The starting design is a nanobody modelled against the putative catalytic core domain of a MazG NTP pyrophosphohydrolase from Eubacteriales. All structures and outcomes here are a model's predictions, plausible but untested by experiment.

Target sequence: MELVQVYDQYKNINKTLEAFLEKYIETEETMSAQSLQEIFQDTQGGIEKLLNDAAEVQVDCEHENDLKDLKYLMTDTLFLLMDLSNFCAHNEMGRCKMRAINYLGKRKRVEVFGQ

Starting nanobody: EVQLVESGGGVVQPGGSLRLSCAASGFSLRLRSMYWYRQAAGIERELIARIRSNGTINYVDSVKGRFTISRDNSENTMYLQMNSLRAEDTGLYYCAKKELVYRPTDDGLIWGQGTLVTVSS

Structure prediction before any mutation:
């Protein structure tokens, strides 16, 4: 799989996830903790597959930093999903929302990967 | 847009086999959990098989050892191989996925239109 293909698949997942999280933190009526956990775990599995794909990507030296940055972004998203899944599993829903808010805030400040 | 299209249903005798297909568009099937449901006449849809995004597969007891989920990533298609079919397997078969859209008032599943399987002597 090529760098661009991994990047495009990650970008699509993360954009969709961010939209999901924005609705999650804005909406008074919430999905159950179990439903949220299942969604986060499903999304986590997709990011894990993309990280495995990225481990096999070969690039020339001028794109090595791009690959490193992509892996960093995907790992950041993976840890988010692991945290959210864990908070849902323990019914720590306030921490779940705060983690999501912090992720969205960080990503608004870091819009560099669109180069 | 996300779409799921089932095919491969038909009429078969007891003990026969069928292979169902679920063609996906609008997302990468290999990156998501996918589900097979079936619905007999007058009954609510029941989950029969799941393949999780991490590759873990689960079946309900009534189909274990007879049905097999698989995927073809190059065709973005999921399959259900159904062997040793019984009359009680008759029904409308659906594939489904969880929607990554926040909708707190439903189960968040997207469905295909279904494919009919009839097992009769």
């Amino acid at each position: 799989m090529e760098l661009v293909q991994v990047y495009d698949q990650y970008k699509n997942i993360n954009k969709t996830l961010e939209a999901f999280l924005e609705k999650y933190i804005e909406t008074e009526e919430t999905m159950s903790a179990q439903s949220l956990q299942e969604i986060f775990q499903d999304t986590q599995g997709g990011i894990e597959k993309l990280l495995n794909d990225a481990a096999e990507v070969q690039v020339d030296c001028e794109h090595e930093n791009d690959l490193k940055d992509l892996k960093y972004l995907m790992t950041d998203t993976l840890f988010l999903l692991m945290d959210l899944s864990n908070f849902c599993a323990h019914n720590e829903m306030g921490r779940c929302k705060m983690r999501a808010i912090n992720y969205l805030g960080k990503r608004k400040r870091v819009e560099v990967f669109g180069q | 847009e996300v779409q799921l299209v089932e095919s491969g249903g038909g009429v078969v005798q007891p003990g026969g086999s069928l292979r169902l297909s679920c063609a996906a568009s609008g997302f990468s099937l290999r990156l998501r959990s996918m589900y097979w449901y079936r619905q007999a006449a007058g009954i609510e849809r029941e989950l029969i098989a799941r393949i999780r995004s991490n590759g873990t597969i689960n079946y309900v007891d009534s189909v274990k050892g007879r049905f097999t989920i698989s995927r073809d990533n190059s065709e973005n298609t999921m399959y259900l191989q159904m062997n040793s079919l019984r009359a009680e397997d008759t029904g409308l078969y659906y594939c489904a996925k969880k929607e990554l859209v926040y909708r707190p008032t439903d189960d968040g599943l997207i469905w295909g239109q279904g494919t009919l399987v009839t097992v009769s002597s």

Numbering runs sequentially along each chain, without an antibody scheme. The nanobody sits across a mostly helical surface. In CDR1, R30 forms a salt bridge with target D53, and L31 nestles among target Q9, I13, G46, K49 and L50. Binder R32 and S33, along with S53 of CDR2, converge on target D42. In CDR3, K98 pairs with target E38, L100 lies against target T16, L17 and F20, and Y102 reaches from that helix into the adjoining loop.

## Variant 1

S33Y, in CDR1, scores below the starting design. Serine hydrogen-bonds to target D42 through both backbone and side chain. With tyrosine, the model finds no reliable placement, perhaps because the ring is hard to accommodate in this design. The start remains the running best.

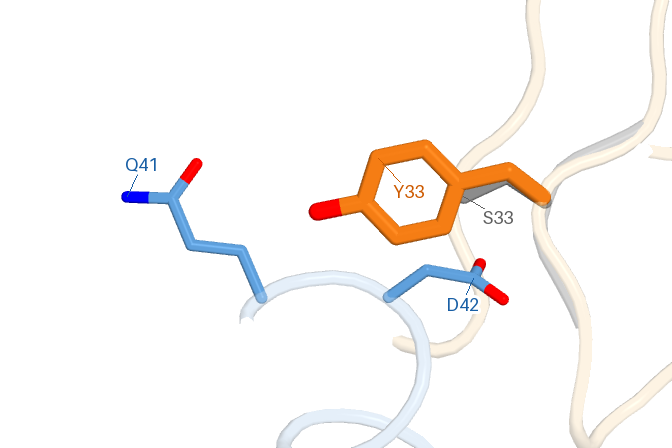
S33Y overlaid on the earlier pose near target Q41 and D42, with the old side chain gray, the new one orange and target residues blue. In every panel, a dashed line is a polar contact in that particular model; the text counts only contacts that most of the models share.

## Variant 2

G108N, in CDR3, is predicted to boost binding. Glycine has no lasting contact, while asparagine grazes target M31 and I39, and binder D106 gains a hydrogen bond to target S32. Replacing a flexible glycine may steady the loop. The change is kept.

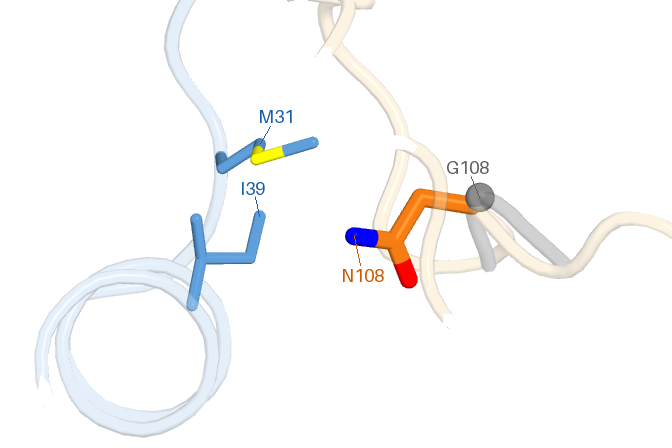
G108N beside target M31 and I39.

## Variant 3

L31Q+S53Q+D106L scores about level with the running best. Binder Q31 trades most of leucine's packing for a hydrogen bond to target Q9, and binder Q53 still bonds to the backbone of target D42. Position 106 loses its bonds to target S32 and S35. Gains and losses may cancel, and none of the changes is kept.

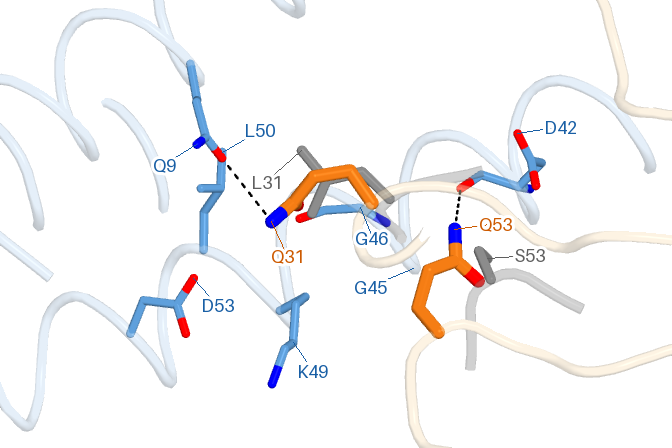
L31Q and S53Q, with target residues including Q9, D42 and L50.

## Variant 4

K98R+V101P underperforms badly in silico. Beforehand, binder K98 pairs with target E38 and binder V101 brushes target F20; afterwards, the docking is uncertain. Arginine may alter the salt bridge's geometry, or proline may distort CDR3, but the two cannot be separated.

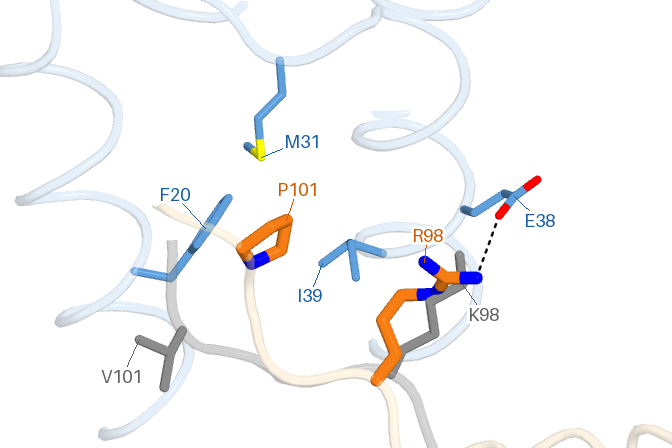
K98R+V101P near target F20, M31, E38 and I39.

## Variant 5

S53D+L100W scores far below the running best, and no convincing complex emerges. Aspartate would put a negative charge beside target D42, where serine makes a hydrogen bond. Tryptophan could overfill leucine's place against target T16, L17 and F20. Either might be responsible.

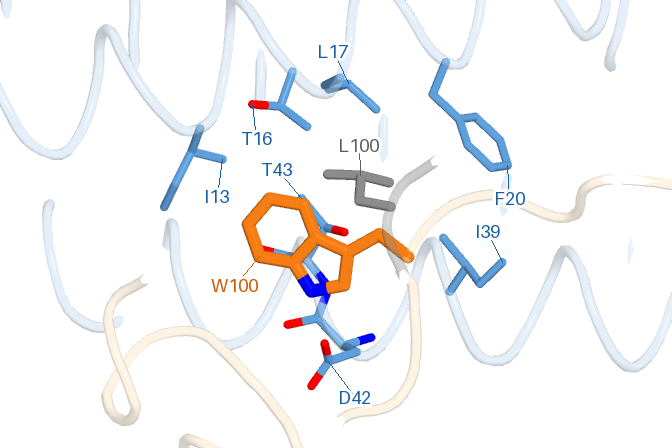
L100W superimposed on the earlier pose, near target T16, L17 and F20.

## Variant 6

L31F+Y102K is predicted to diminish binding sharply. Two well-packed residues change together, and the model cannot settle on an arrangement. Phenylalanine may fit differently between target Q9 and L50, while lysine lacks the ring that binder Y102 lays against target F20, K23 and Y24.

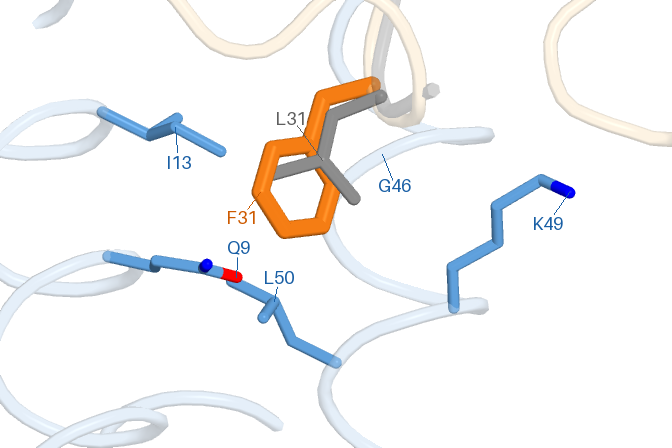
L31F placed on the earlier pose, among target Q9, I13, G46, K49 and L50.

## Variant 7

S33Y, now alongside binder N108, scores far below the running best. Once more, serine's side-chain bond to target D42 is given up and the placement becomes unreliable. N108 alone evidently does not make the ring acceptable.

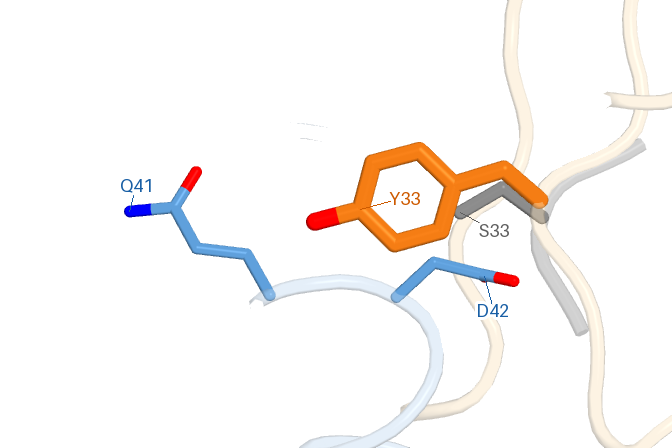
S33Y next to target Q41 and D42.

## Variant 8

Y102E strongly underperforms in silico. The tyrosine rests against target F20, K23, Y24, T27 and M31 and hydrogen-bonds to the target loop from E29 to M31. Glutamate yields no trustworthy docking, probably because a small, charged group cannot replace that broad aromatic surface.

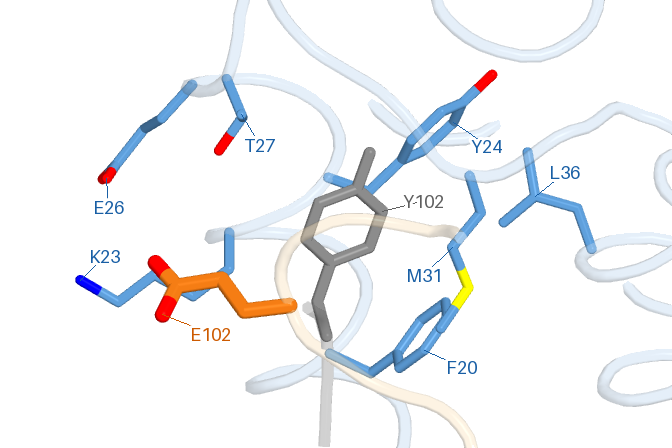
Y102E overlaid on the earlier pose, with target F20, K23, Y24 and M31 nearby.

## Variant 9

S33Y+E99D+D106G outperforms the running best in silico and takes its place. Binder Y33 lies against target Q41 and D42, bonding to the Q41 backbone while keeping its own backbone bond to D42. Binder D99 just reaches target I39, and G106 gives up the bonds to target S32 and S35. Since S33Y alone scores lower, one or both CDR3 changes may let the nanobody settle in a way that suits the ring.

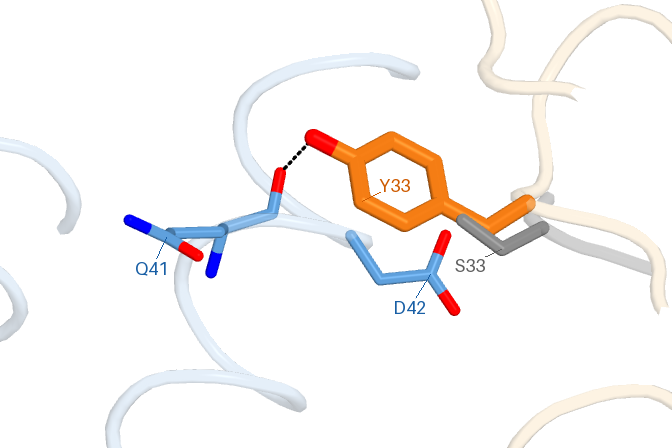
The S33Y change, with target Q41 and D42.

## Variant 10

R30M is predicted to boost binding greatly. This CDR1 position exchanges a salt bridge with target D53 for packing against target K49, and binder R32 gains a hydrogen bond to target T43. An exposed salt bridge often contributes little, and methionine can plausibly lie along lysine's hydrocarbon stem without charge repulsion. M30 is carried forward.

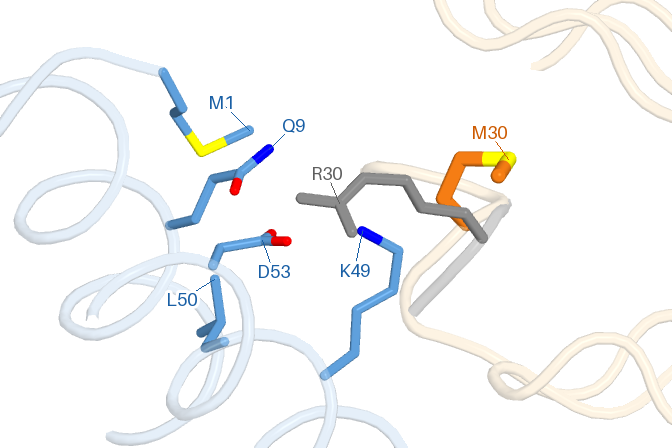
R30M near target K49, L50 and D53.

## Variant 11

Y33S+S53V scores far below the running best. Binder S33 regains its side-chain bond to target D42 but loses the ring's packing and the bond to target Q41. Binder V53 touches target G45 and K49, yet lacks the hydroxyl that bonds to the G45 backbone. Both losses could matter.

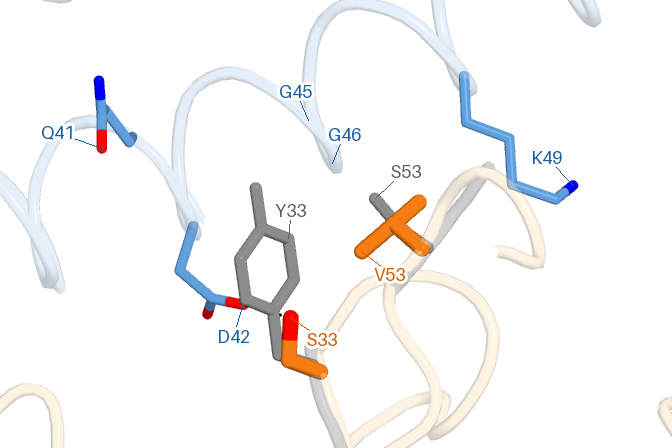
Y33S+S53V, with target Q41, D42, G45 and K49.

## Variant 12

With Y33A alone, predicted binding is greatly diminished. Alanine keeps the backbone bond to target D42 but loses the packing there and the bond to target Q41, while binder R32 lets go of target T43. In this setting, the side chain at 33 appears to matter a great deal.

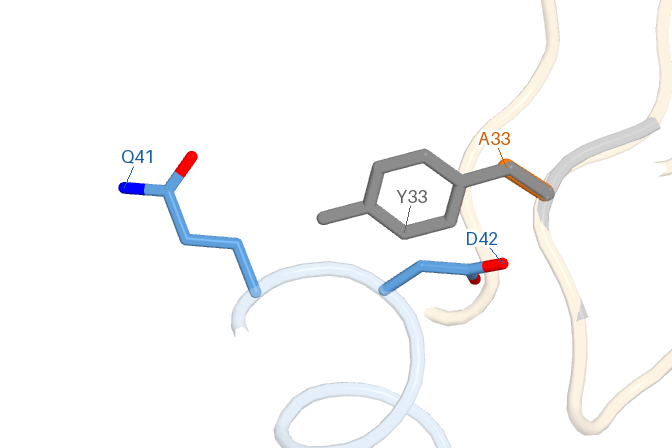
Y33A beside target Q41 and D42.

## Variant 13

S53R underperforms by a wide margin in silico. Serine bonds to the backbone of target G45, and arginine leaves the complex poorly defined. So close to the helix, a long, charged side chain may be hard to house, although neutral glutamine is tolerated in variant 3.

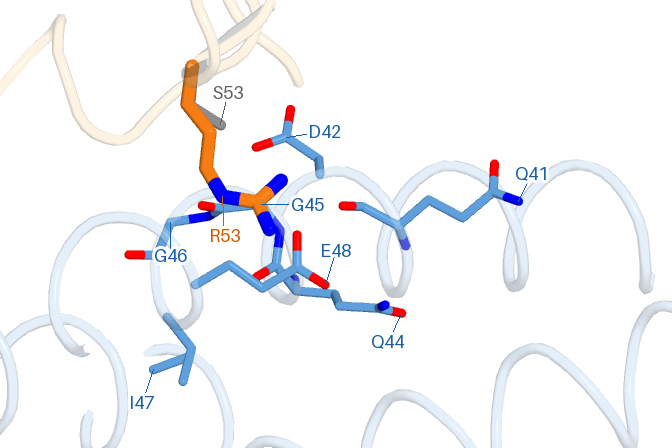
S53R set on the earlier pose, near target D42, G45 and E48.

## Variant 14

Y102E, tried on the present running best, again scores far below it. The nanobody shifts, and glutamate makes only glancing contact with target K23. Binder P104 loses target E29 and T30, and even binder L31 loses target I13, suggesting that the tyrosine helps position the whole interface.

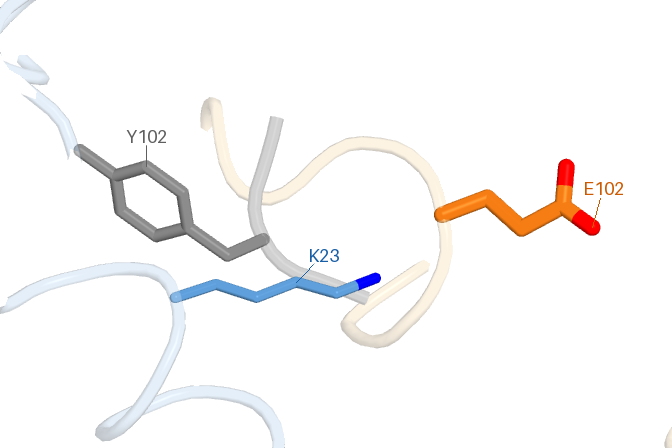
Y102E near target K23, with the old binder laid onto the new pose.

## Variant 15

L31Y leaves predicted binding essentially unchanged. Tyrosine retains most of leucine's neighbours, losing target I13 but adding a hydrogen bond to target D53. The site seems to have room for a ring without rewarding it, so L31 stays.

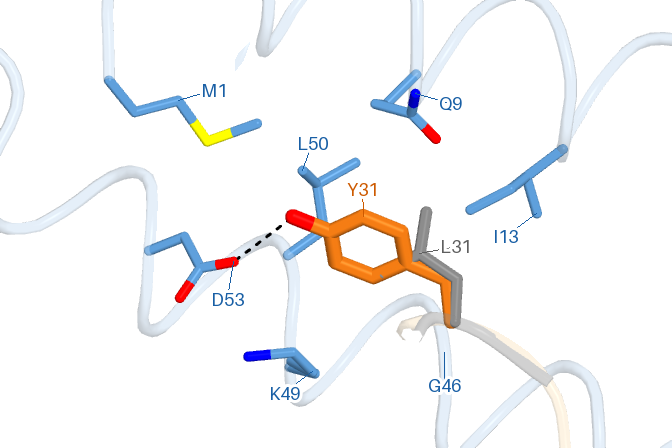
L31Y among target Q9, I13, K49, L50 and D53.

## Variant 16

Y33F+R103D scores above the running best, and both changes are kept. Binder F33 loses the hydrogen bond to target Q41 but presses against Q41 and D42, so the hydroxyl looks dispensable. Position 103 only skims target M31 before and after, while binder K98 and P104 gain packing on target D42 and M31, respectively. Neither change can claim the gain alone.

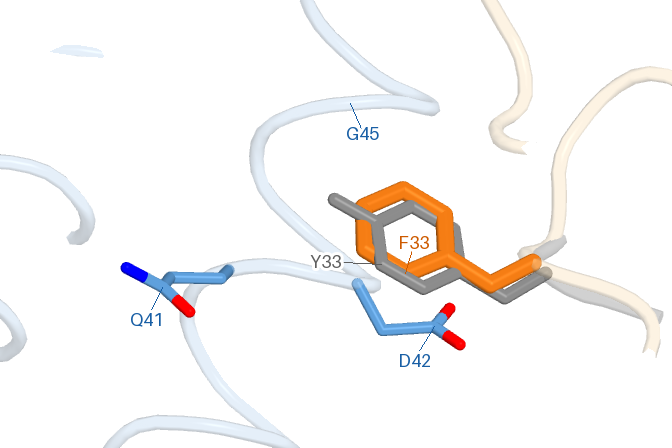
Y33F beside target Q41, D42 and G45.

## Variant 17

R32Q is predicted to diminish binding severely. The salt bridge with target D42 becomes a hydrogen bond from a neutral side chain, and binder M30 loses its contact with target K49. The positive charge is probably what this acidic spot favors.

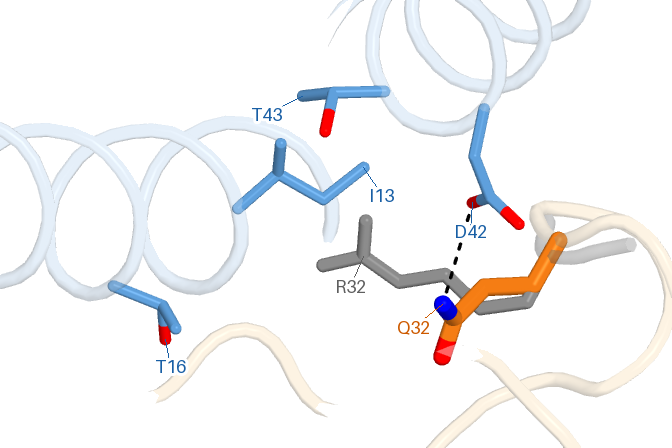
R32Q near target I13, T16, D42 and T43.

## Variant 18

L100I performs on a par with the running best in silico. Isoleucine keeps the contacts with target T16 and I39 and adds target F20, while binder K98 loses its packing on I39. The two similarly sized hydrophobic residues seem interchangeable, and L100 remains.

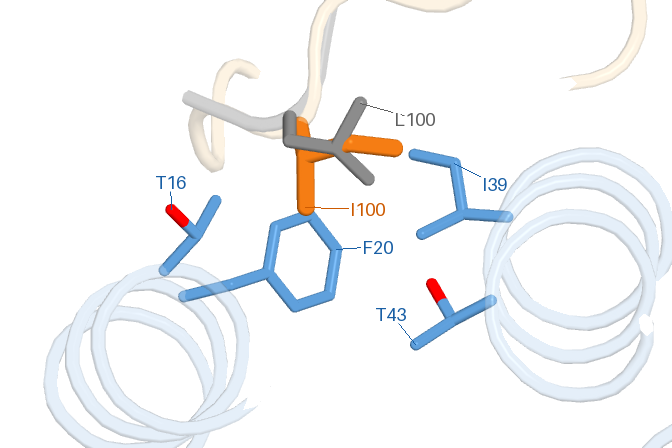
L100I among target T16, F20, I39 and T43.

## Variant 19

M30H+F33R scores below the running best. Histidine still leans on target K49, but binder R33 keeps only the backbone bond to target D42. Binder D107 also gains a bond to target S35 while nearing the like-charged target E38. Lost aromatic packing is a plausible cause, though the changes are not tested separately.

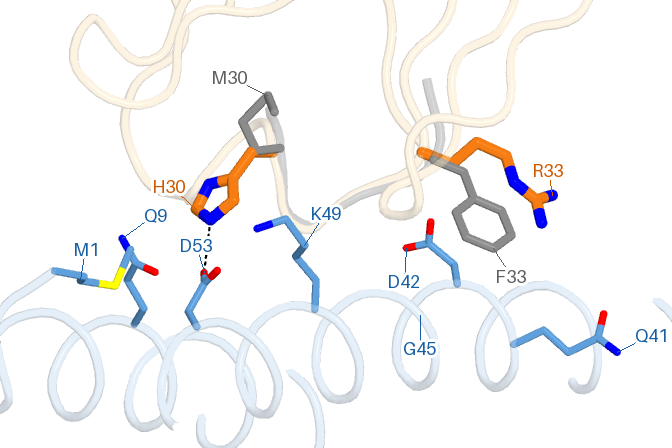
M30H+F33R, with target residues including Q41, D42 and K49.

## What the predictions favor

The best design overall is variant 16, which scores far above the start and has a confidently modelled interface. It carries R30M+S33F+E99D+R103D+D106G+G108N.

Final nanobody: EVQLVESGGGVVQPGGSLRLSCAASGFSLMLRFMYWYRQAAGIERELIARIRSNGTINYVDSVKGRFTISRDNSENTMYLQMNSLRAEDTGLYYCAKKDLVYDPTGDNLIWGQGTLVTVSS

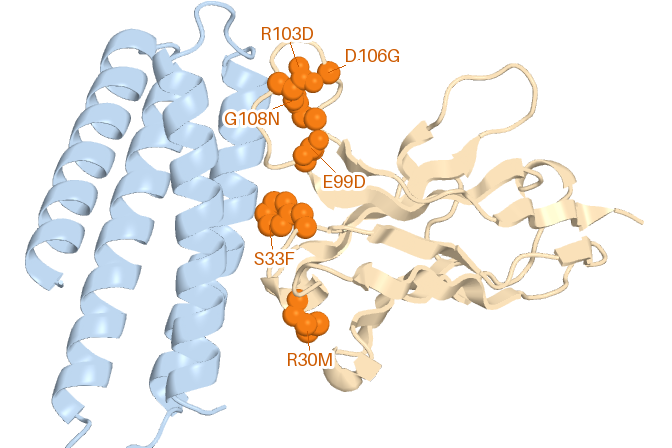
The final complex, with the target pale blue, the binder pale orange and side chains that differ from the start as orange spheres.

The predictions favor a binder with two anchors. One is Y102, whose ring covers target F20, K23 and Y24 and which hydrogen-bonds to the neighbouring loop's backbone. The other surrounds target D42, with a positive charge at binder position 32 and an aromatic ring at 33. That ring depends on context, scoring well only in designs that also carry D99 and G106.

Around these anchors, the favored binder has methionine at 30 against target K49, leucine or tyrosine at 31, a small serine at 53, and leucine or isoleucine at 100. It keeps K98 opposite target E38 and has asparagine in place of glycine at 108.

The clearest things to avoid are glutamate at 102, loss of the charge at 32, arginine at 53, and trimming away the ring at 33 once it fits. Arginine at 98, proline at 101, tryptophan at 100 and aspartate at 53 also warrant caution, though each appears only alongside another change.